# Reshaping a nanobody against phosphoribosylaminoimidazole carboxylase

The surface this nanobody covers on phosphoribosylaminoimidazole carboxylase pairs a helix, studded with charges and an exposed aromatic ring, with a short loop and the edge of a β-strand. All structures and binding effects described here are computed, and none has been measured.

Target sequence: MTKVVIIMGSKSDFEFADKIVKTLKDFGIHYELRIASAHKTPEKVLEILREYEKGNENLVYITIAGRSNALSGMVDANTRYPVIACPLYSEKFSGIDIFSSLRMPSGVAPLVILEPESAALAAAKILSLKDQKLGEKVSEYQRKMKDKLEREDEELRKG

Starting nanobody: QVQLQESGGGLVQPGGSLRLSCAASGSTFIIIRMGWYRQAPGKQRELVAAIDIIGKTNYADSVKGRFTISRDNAKNTVYLQMNSLKPEDTAVYYCTAEFARSEDLYWGQGTQVTVSS

Predicted complex (target, then binder):
Amino acid sequence: MTKVVIIMGSKSDFEFADKIVKTLKDFGIHYELRIASAHKTPEKVLEILREYEKGNENLVYITIAGRSNALSGMVDANTRYPVIACPLYSEKFSGIDIFSSLRMPSGVAPLVILEPESAALAAAKILSLKDQKLGEKVSEYQRKMKDKLEREDEELRKG
Amino acid sequence: QVQLQESGGGLVQPGGSLRLSCAASGSTFIIIRMGWYRQAPGKQRELVAAIDIIGKTNYADSVKGRFTISRDNAKNTVYLQMNSLKPEDTAVYYCTAEFARSEDLYWGQGTQVTVSS
Repeated sequence: MTKVVIIMGSKSDFEFADKIVKTLKDFGIHYELRIASAHKTPEKVLEILREYEKGNENLVYITIAGRSNALSGMVDANTRYPVIACPLYSEKFSGIDIFSSLRMPSGVAPLVILEPESAALAAAKILSLKDQKLGEKVSEYQRKMKDKLEREDEELRKG
Repeated sequence: QVQLQESGGGLVQPGGSLRLSCAASGSTFIIIRMGWYRQAPGKQRELVAAIDIIGKTNYADSVKGRFTISRDNAKNTVYLQMNSLKPEDTAVYYCTAEFARSEDLYWGQGTQVTVSS
């Protein structure tokens, strides 16, 4: 089953995660939301990963943790499925906290996508390698974006 | 096995108040959004109010200032306080619950609200 699992570091990240959820719904991708913190509940993170390792699924993880982000690296190191880090921006660090998502040790390789809607699109593209109907939806999404721009150009020229 | 148990509907005079409740049971997943829709005779079902897991609310324009949605996460229960009711509010009100996975969007059976002299 084609699925995205979204792991939030805390419930306070829900509004950010919901942007991902809405875009996944537009693609018709099954999703599950989970809450676990790498720093505060590391055993729960590993329990969540074991739950999904029991299936033979087409799966991508999206992790949401900002500031000192340990979540994406921990998840990536403990699953065979792709991981996309989608870290929230923090004004406390003027954005330099992103390096905690980028500077991974050897053998740890999460992807990083900053915009939540784009993280959902990236997950859709990865999952489409094994899901032809999803691939058609990704192509349709791209066509709609091209058509919208062409219409906006036409409207500008007319007026 | 998910069940939404609605209560609190009934007949009320214009200007009156009602409080709807809806309790969700039968799932171990967290409910990320609960809400109320309504359907008047001959009309399409429309959103009335919704509240997400962090307490953010969304209201239809026709009910803003008169209706208040709230939830009790410990009881998996959502409430709709309806004040200053108008005949136009007459409808079947449906509770909804969206769980923390995509296949788990559920609807209640509906409760009738009638605003009439």

Numbering runs sequentially along each chain, without an antibody scheme. The binder's CDR1 and CDR2 loops mainly meet the target helix, around Lys11, Phe14, Glu15 and Asp18. CDR3 reaches target Lys25 and runs beside the stretch from His30 to Leu33. Substitutions always refer to the binder, and each design is made from and compared with the best so far, called the parent sequence.

## Phe29Leu/Glu98Leu/Ala100Arg

What happens when CDR3 trades an acid for a leucine and gains an arginine? Glu98 forms a salt bridge with target Lys25 and a hydrogen bond with target Tyr31. Ala100 pairs its backbone with that of target Leu33, while Phe29 makes no lasting contact.

Computed binding goes down sharply, and the model cannot place the nanobody reliably. Leucine cannot form a salt bridge, which is one plausible cause among three simultaneous changes.

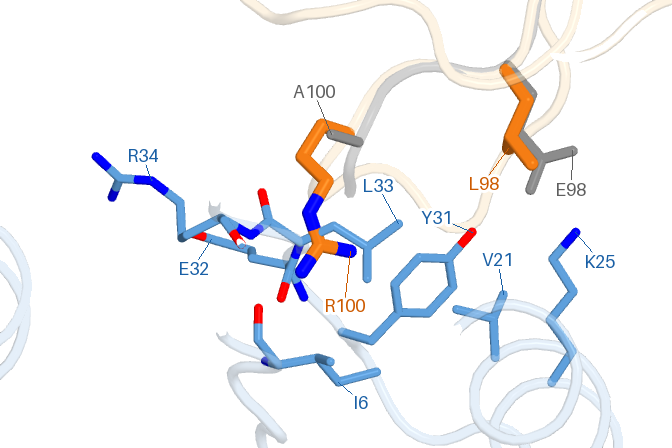
Ala100Arg and Glu98Leu are overlaid on the parent's pose near target Lys25, Tyr31 and Leu33, with old side chains gray, new ones orange and target residues blue. Only one of the repeated predictions is pictured each time, with dashes for its possible hydrogen bonds; only those that persist from model to model count as bonds in the text.

## Phe29Tyr/Glu98Arg

How does the interface respond to a positive charge at 98? Glu98 is the partner of target Lys25 and Tyr31, and Phe29, which gains a hydroxyl, has no regular partner.

This design ranks far lower, with no dependable binding mode. Arginine would put like charges face to face at Lys25. Both replacements of Glu98 remove the acid, suggesting that it matters, though both also alter Phe29.

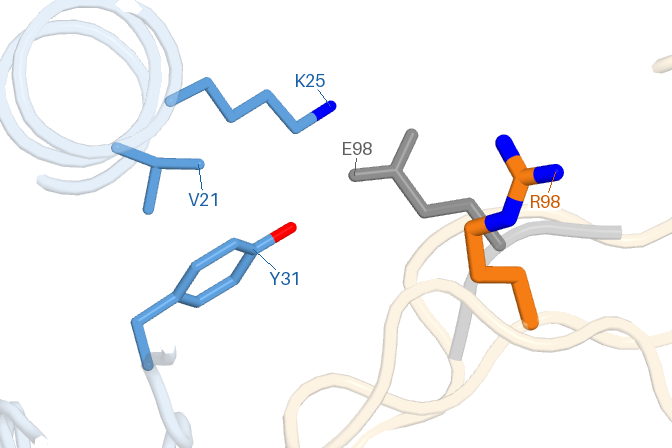
Glu98Arg is shown with target Val21, Lys25 and Tyr31.

## Phe99Tyr/Ser102Gly/Leu105Thr

What comes of moving hydroxyl groups around CDR3? Ser102 touches and hydrogen-bonds to target His30 and Tyr31. Neither Phe99 nor Leu105 contacts the target consistently.

The combination is predicted to strengthen binding and becomes the parent sequence. Gly102 keeps only the backbone pairing with Tyr31, but Tyr99's backbone now bonds to that residue too, and Thr105 hydrogen-bonds to target Lys25. Binder Ile32 gains contact with Tyr31 as Glu98 loses its bond there, and binder Arg33 no longer sits close to the like-charged Lys25. The loop may settle more comfortably, although no single substitution can take the credit.

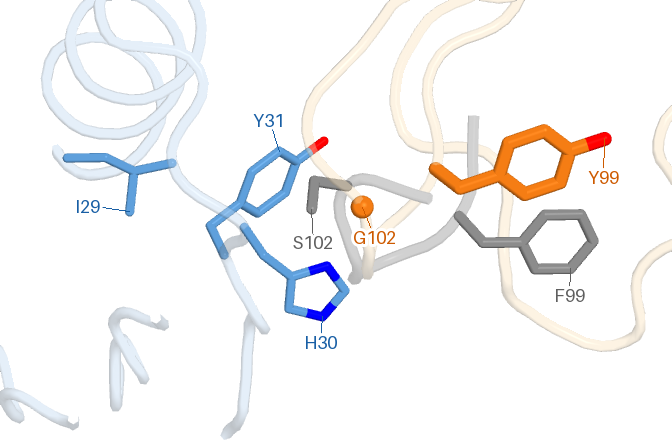
Ser102Gly and Phe99Tyr appear beside target Ile29, His30 and Tyr31.

## Tyr99Asn/Gly102Ser

What if serine returns to 102 while 99 loses its ring? Tyr99 and Gly102 both use their backbones to bond with target Tyr31.

The result is a much poorer predicted binder. Ser102 recovers its bond to target His30, but Asn99 only grazes Tyr31, Thr105 lets go of target Lys25, and binder Arg33 and Glu103 approach like charges. The extra bonds at 102 apparently do not make up for disturbances elsewhere.

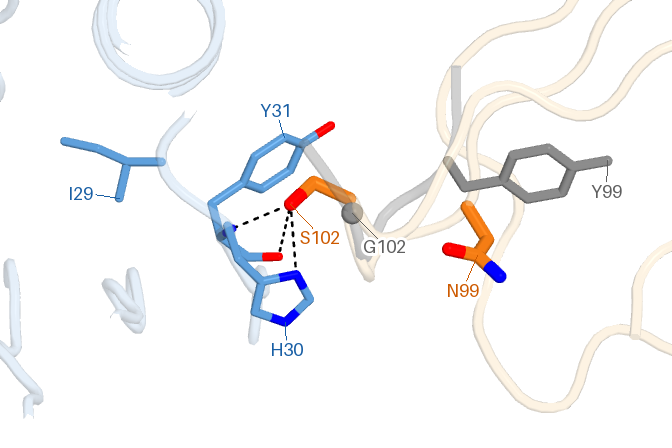
Gly102Ser and Tyr99Asn are drawn with target Ile29, His30 and Tyr31.

## Tyr99Ile/Ala100Trp/Thr105Asp

How do a large ring at 100, a branched residue at 99 and an acid at 105 fare together? Tyr99, Ala100 and Thr105 hydrogen-bond to target Tyr31, Leu33 and Lys25, respectively.

They are expected to reduce affinity greatly. Trp100 keeps the backbone pairing and rests against target Glu32 and Arg34. However, Ile99 and Asp105 scarcely reach their partners, and binder Arg101 loses the parent's salt bridge to Glu32. The added surface probably cannot repay those polar losses.

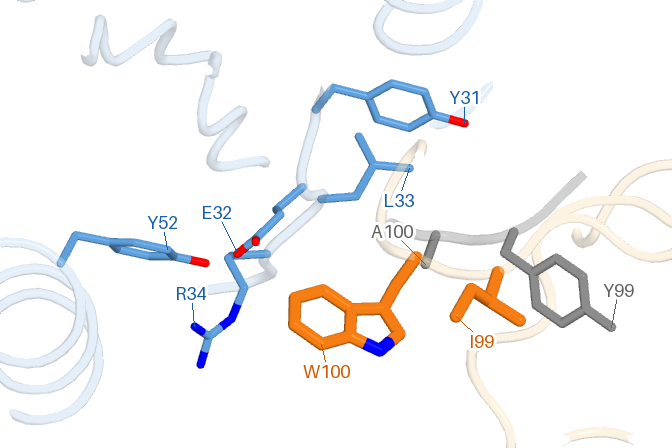
Ala100Trp and Tyr99Ile are shown near target Tyr31, Glu32, Leu33 and Arg34.

## Lys56His/Gly102Val

What do histidine in CDR2 and valine in CDR3 bring? Lys56 forms a salt bridge with target Glu15, and Gly102 pairs with the backbone of target Tyr31.

Computed binding falls steeply, and the complex has no well-defined arrangement. Histidine is shorter than lysine and mostly neutral, while valine may restrict the backbone at 102. Either could be responsible.

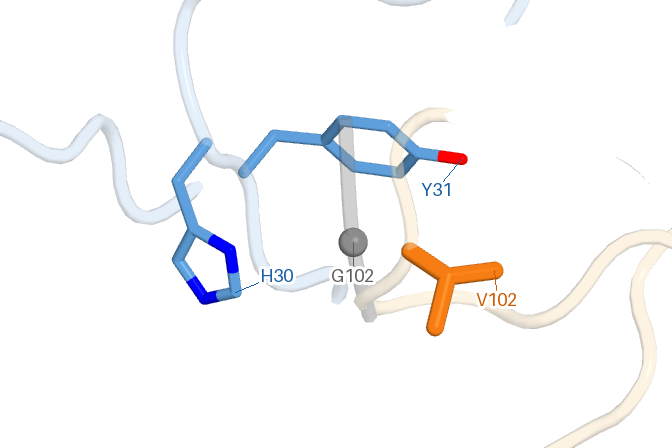
Gly102Val is drawn next to target His30 and Tyr31.

## Asp52Met/Ala100Trp

What is the effect of two larger, hydrophobic side chains? Asp52 lies against target Phe14, near the like-charged Glu15, and Ala100 bonds to the backbone of target Leu33.

The design ranks much lower and cannot be positioned with confidence. Trp100 sat at the interface in the earlier design, so its bulk alone is an incomplete explanation. Methionine may fit poorly beside Phe14.

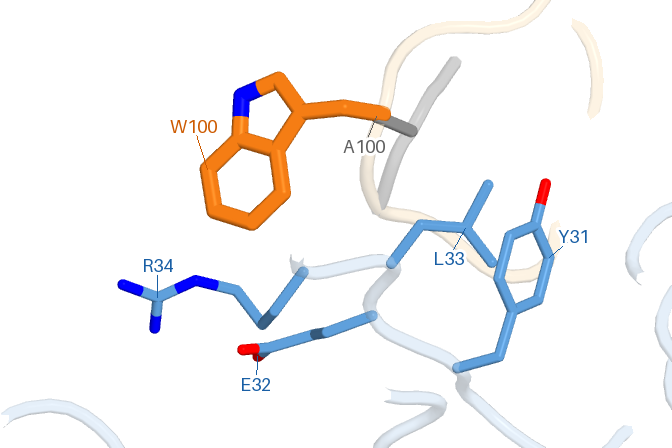
Ala100Trp appears with target Tyr31, Glu32, Leu33 and Arg34.

## Ile54Val/Ala100Ser

Do one methyl fewer and one hydroxyl more register? Ile54 nestles against target Lys11, Phe14 and Glu15, while Ala100 makes its backbone bond to target Leu33.

The pair is expected to enhance affinity, and both substitutions are carried forward. Val54 and Ser100 keep the same partners as their predecessors, so the contacts do not explain the gain.

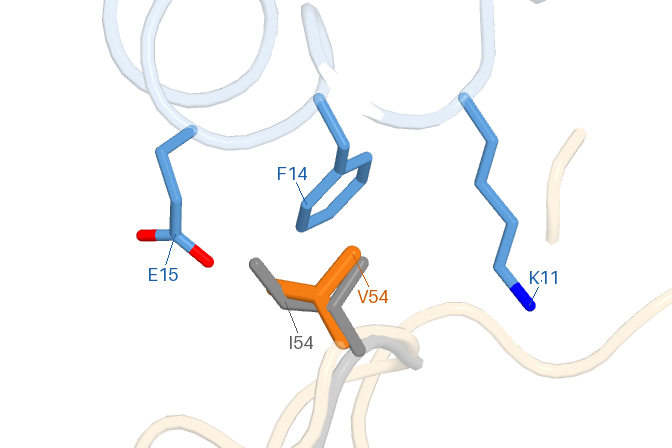
Ile54Val is shown among target Lys11, Phe14 and Glu15.

## Asp52Thr/Glu103Arg

What follows from replacing two acids? Asp52 touches target Phe14 but lies near the negative Glu15 and Asp18. Glu103 rests against target Gly28 and His30, hydrogen-bonding to the latter.

Computed binding goes up, making this the new parent sequence. Thr52 keeps the Phe14 contact without the charge conflict. Arg103 stretches along target Gly28, Ile29 and His30 and bonds to the backbone of Gly28. Reduced repulsion and better coverage of the loop may both contribute.

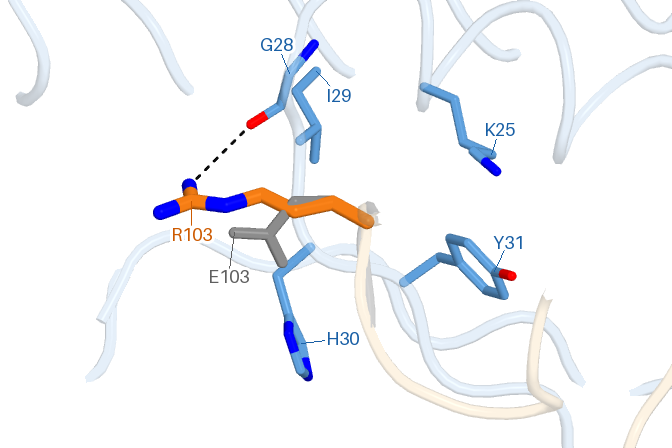
Glu103Arg is drawn with target Gly28, Ile29 and His30.

## Ile32Pro/Tyr99His/Ser100Tyr

How does the interface take three new rings? Binder Ile32 touches target Phe14, Tyr31 and Leu33, bridging helix and strand. The backbones of Tyr99 and Ser100 bond to Tyr31 and Leu33.

These substitutions are predicted to weaken binding severely, leaving the nanobody's placement uncertain. Proline could distort CDR1 at the hydrophobic patch, though the CDR3 changes may share the blame.

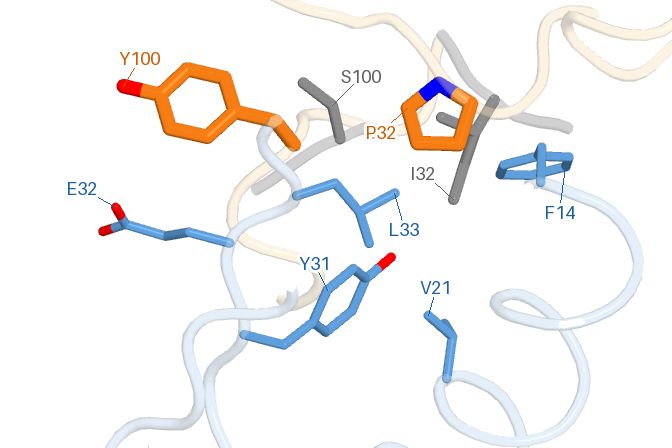
Ile32Pro and Ser100Tyr are shown near target Phe14, Tyr31 and Leu33.

## Ile53Pro/Ser100Asp/Asp104Asn

What if CDR2 takes a proline while an acid moves from 104 to 100? Ile53 leans on target Lys11 and Phe14, Ser100 pairs with target Leu33, and Asp104 just brushes target Lys25.

This is a far poorer predicted binder, and no trustworthy complex emerges. Proline may reshape CDR2, and Asp100 would bring negative charge near target Glu32.

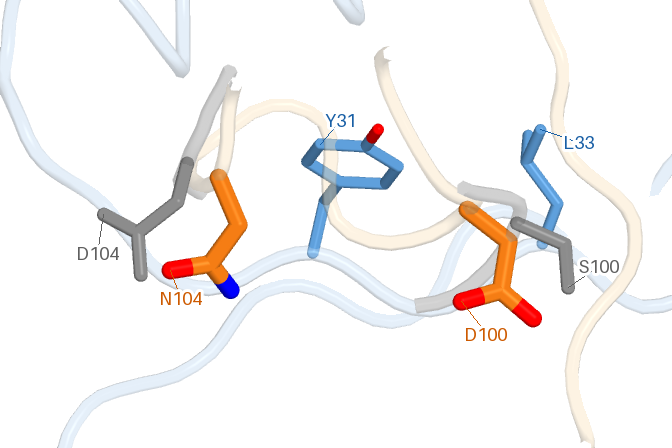
Ser100Asp and Asp104Asn are overlaid on the parent's pose beside target Tyr31 and Leu33.

## Arg33Ala/Arg103Asn/Asp104Gln

What does neutralizing three charges do? Binder Arg33 forms a salt bridge with target Asp18, though it also lies near the positive Lys22. Arg103 covers the target loop, and Asp104 skims target Lys25.

Expected affinity drops substantially. Ala33 has no lasting contact, and Asn103 and Gln104 touch the target only lightly. Binder Glu98 now sits near Asp18, while Ile32 and Val54 lose touch with target Tyr31 and Phe14, respectively. The arginines seem to supply reach and charge balance that the shorter residues lack.

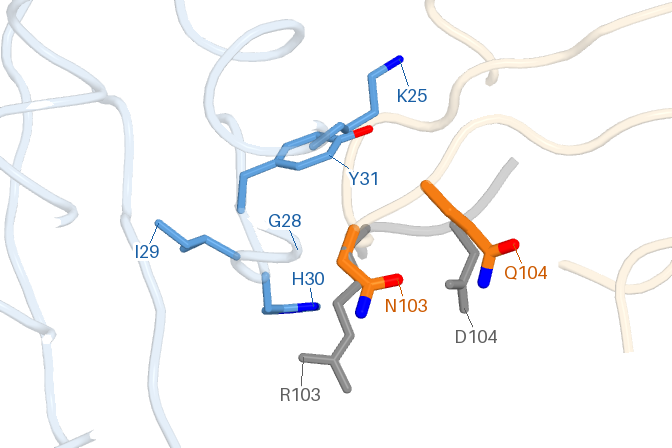
Arg103Asn and Asp104Gln appear with target Lys25, Gly28, Ile29 and His30.

## Lys56Arg/Ser100Phe

What results from exchanging one base for another and adding a phenyl ring? Lys56 is salt-bridged to target Glu15, and Ser100 bonds to the backbone of target Leu33.

The design ranks far below its parent and has no reliable docked structure. Arginine preserves the charge, which casts some suspicion on Phe100, but neither substitution is tested alone.

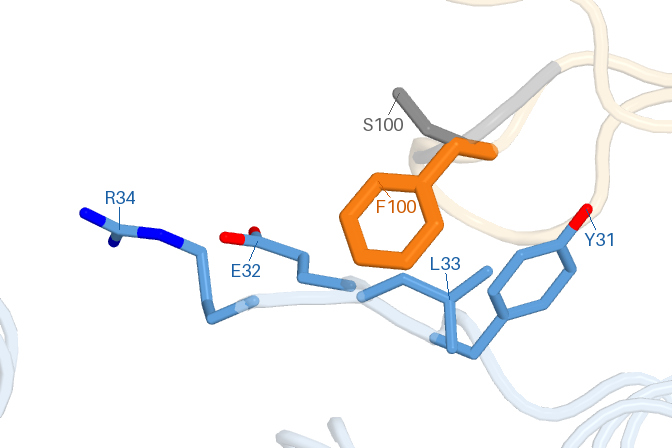
Ser100Phe is overlaid on the parent's pose near target Glu32, Leu33 and Arg34.

## Tyr99His/Gly102Asp

How much do side chains matter where the backbone makes the contact? Tyr99 and Gly102 both engage target Tyr31 that way.

Computed binding goes down by a wide margin. Yet His99 and Asp102 keep those bonds, and Asp102 adds another, so the contacts leave the loss unexplained. A less favorable loop shape or the cost of shielding an acid from water are possibilities.

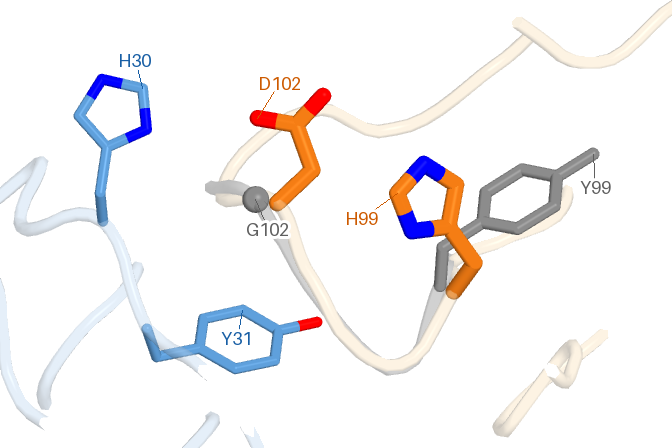
Gly102Asp and Tyr99His are drawn beside target His30 and Tyr31.

## Ile32Arg/Ser100Pro

What happens with a charge at 32 and a proline at 100? Binder Ile32 sits among target Phe14, Tyr31 and Leu33, and Ser100 pairs with Leu33's backbone.

The pair is expected to reduce affinity markedly, and the binding geometry becomes unclear. Arginine is probably ill suited to the hydrophobic patch, and proline lacks the backbone NH that strand pairing often uses.

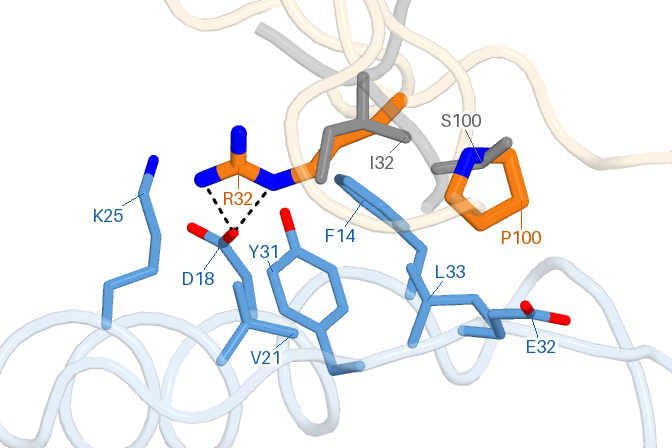
Ile32Arg and Ser100Pro are shown with target Phe14, Tyr31 and Leu33.

## Arg33Phe/Arg103Tyr

How do aromatic rings compare with arginines? Binder Arg33 pairs with target Asp18, and Arg103 bonds to target Gly28 while lying along Ile29 and His30.

The rings give a much poorer predicted binder that the model cannot dock convincingly. As with alanine and asparagine at these positions, the salt bridge cannot form, suggesting that size is no substitute for arginine's chemistry.

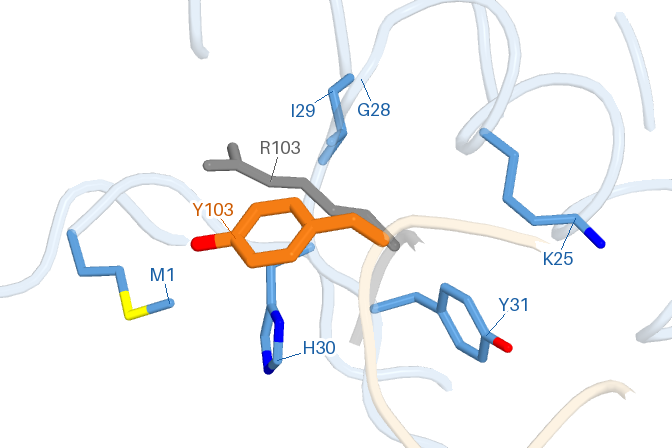
Arg103Tyr appears near target Gly28, Ile29 and His30.

## Ser100Leu/Gly102Tyr

What does extra bulk along the strand edge do? Ser100 and Gly102 pair their backbones with target Leu33 and Tyr31.

It is predicted to weaken binding greatly, with no clear orientation for the nanobody. Two larger side chains may make it harder for CDR3 to lie close to the strand.

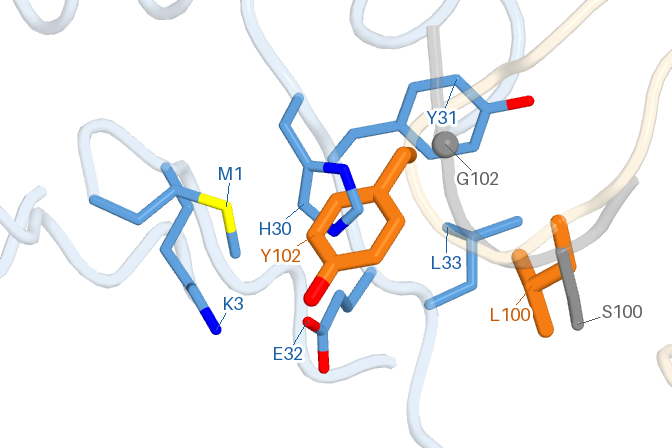
Ser100Leu and Gly102Tyr are overlaid on the parent's pose beside target His30, Tyr31, Glu32 and Leu33.

## Gly102Ser/Arg103Glu

How do the starting residues at 102 and 103 behave in this parent? Gly102 pairs with target Tyr31, and Arg103 spans target Gly28 to His30.

The design ranks much lower. Ser102 regains its bond to His30 and Glu98 its bond to Tyr31, but Glu103 lies near the like-charged target Glu32. Binder Arg101 loses its salt bridge to Glu32, and Ile32 and Tyr99 lose their contacts with Tyr31. Both designs that restore Ser102 lose Tyr99's position as a bonding partner for Tyr31, hinting that glycine helps CDR3 settle, though each carries a second change.

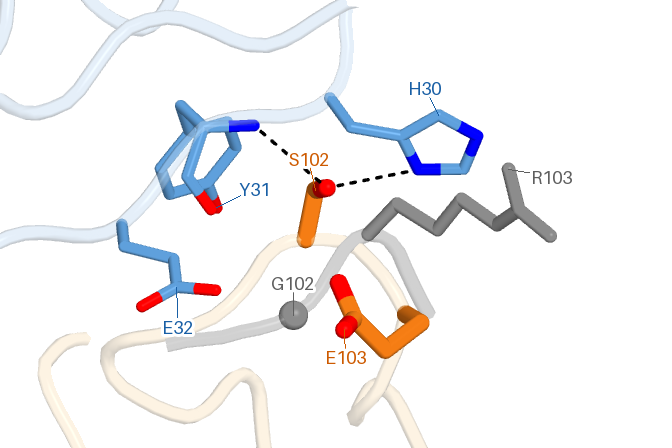
Arg103Glu and Gly102Ser are shown with target His30, Tyr31 and Glu32, with the parent overlaid on the new pose.

## The resulting nanobody

The best design carries Asp52Thr/Ile54Val/Phe99Tyr/Ala100Ser/Ser102Gly/Glu103Arg/Leu105Thr. It is a far better predicted binder than the starting nanobody, and its interface is modelled with confidence.

Its sequence: QVQLQESGGGLVQPGGSLRLSCAASGSTFIIIRMGWYRQAPGKQRELVAAITIVGKTNYADSVKGRFTISRDNAKNTVYLQMNSLKPEDTAVYYCTAEYSRGRDTYWGQGTQVTVSS

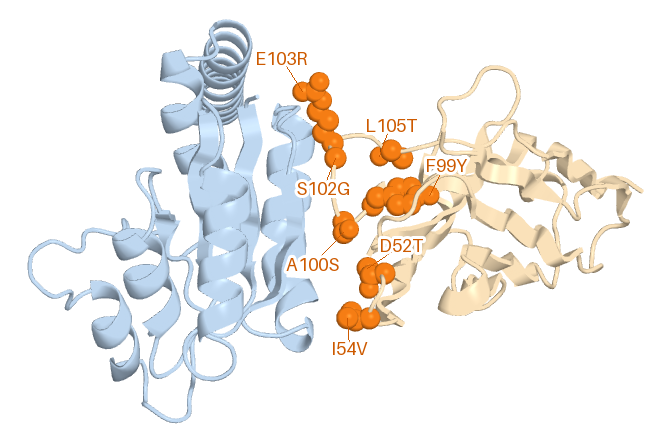
The whole complex is shown with the target pale blue, the binder pale orange and side chains that differ from the start as orange spheres.

## What this target wants from a binder

Substitutions always came in groups, so these preferences are inferences. Around target Phe14, the predictions favor compact, uncharged side chains: binder Ile32, Thr52, Ile53 and Val54. They also favor complementary charges, with binder Arg33 facing target Asp18, Lys56 facing Glu15, Glu98 facing Lys25 and Arg101 facing Glu32.

Along the target strand, the favored CDR3 binds largely through its backbone, with tyrosine at 99, a small residue such as serine at 100 and glycine at 102. A long arginine at 103 covers the target loop, and threonine at 105 offers target Lys25 a hydrogen bond.

The predictions argue against giving up the salt bridges, placing acids at 52 or 103 near the target's own acids, introducing proline at contact positions, and adding bulk at 100 or 102, even when the larger side chain makes new contacts.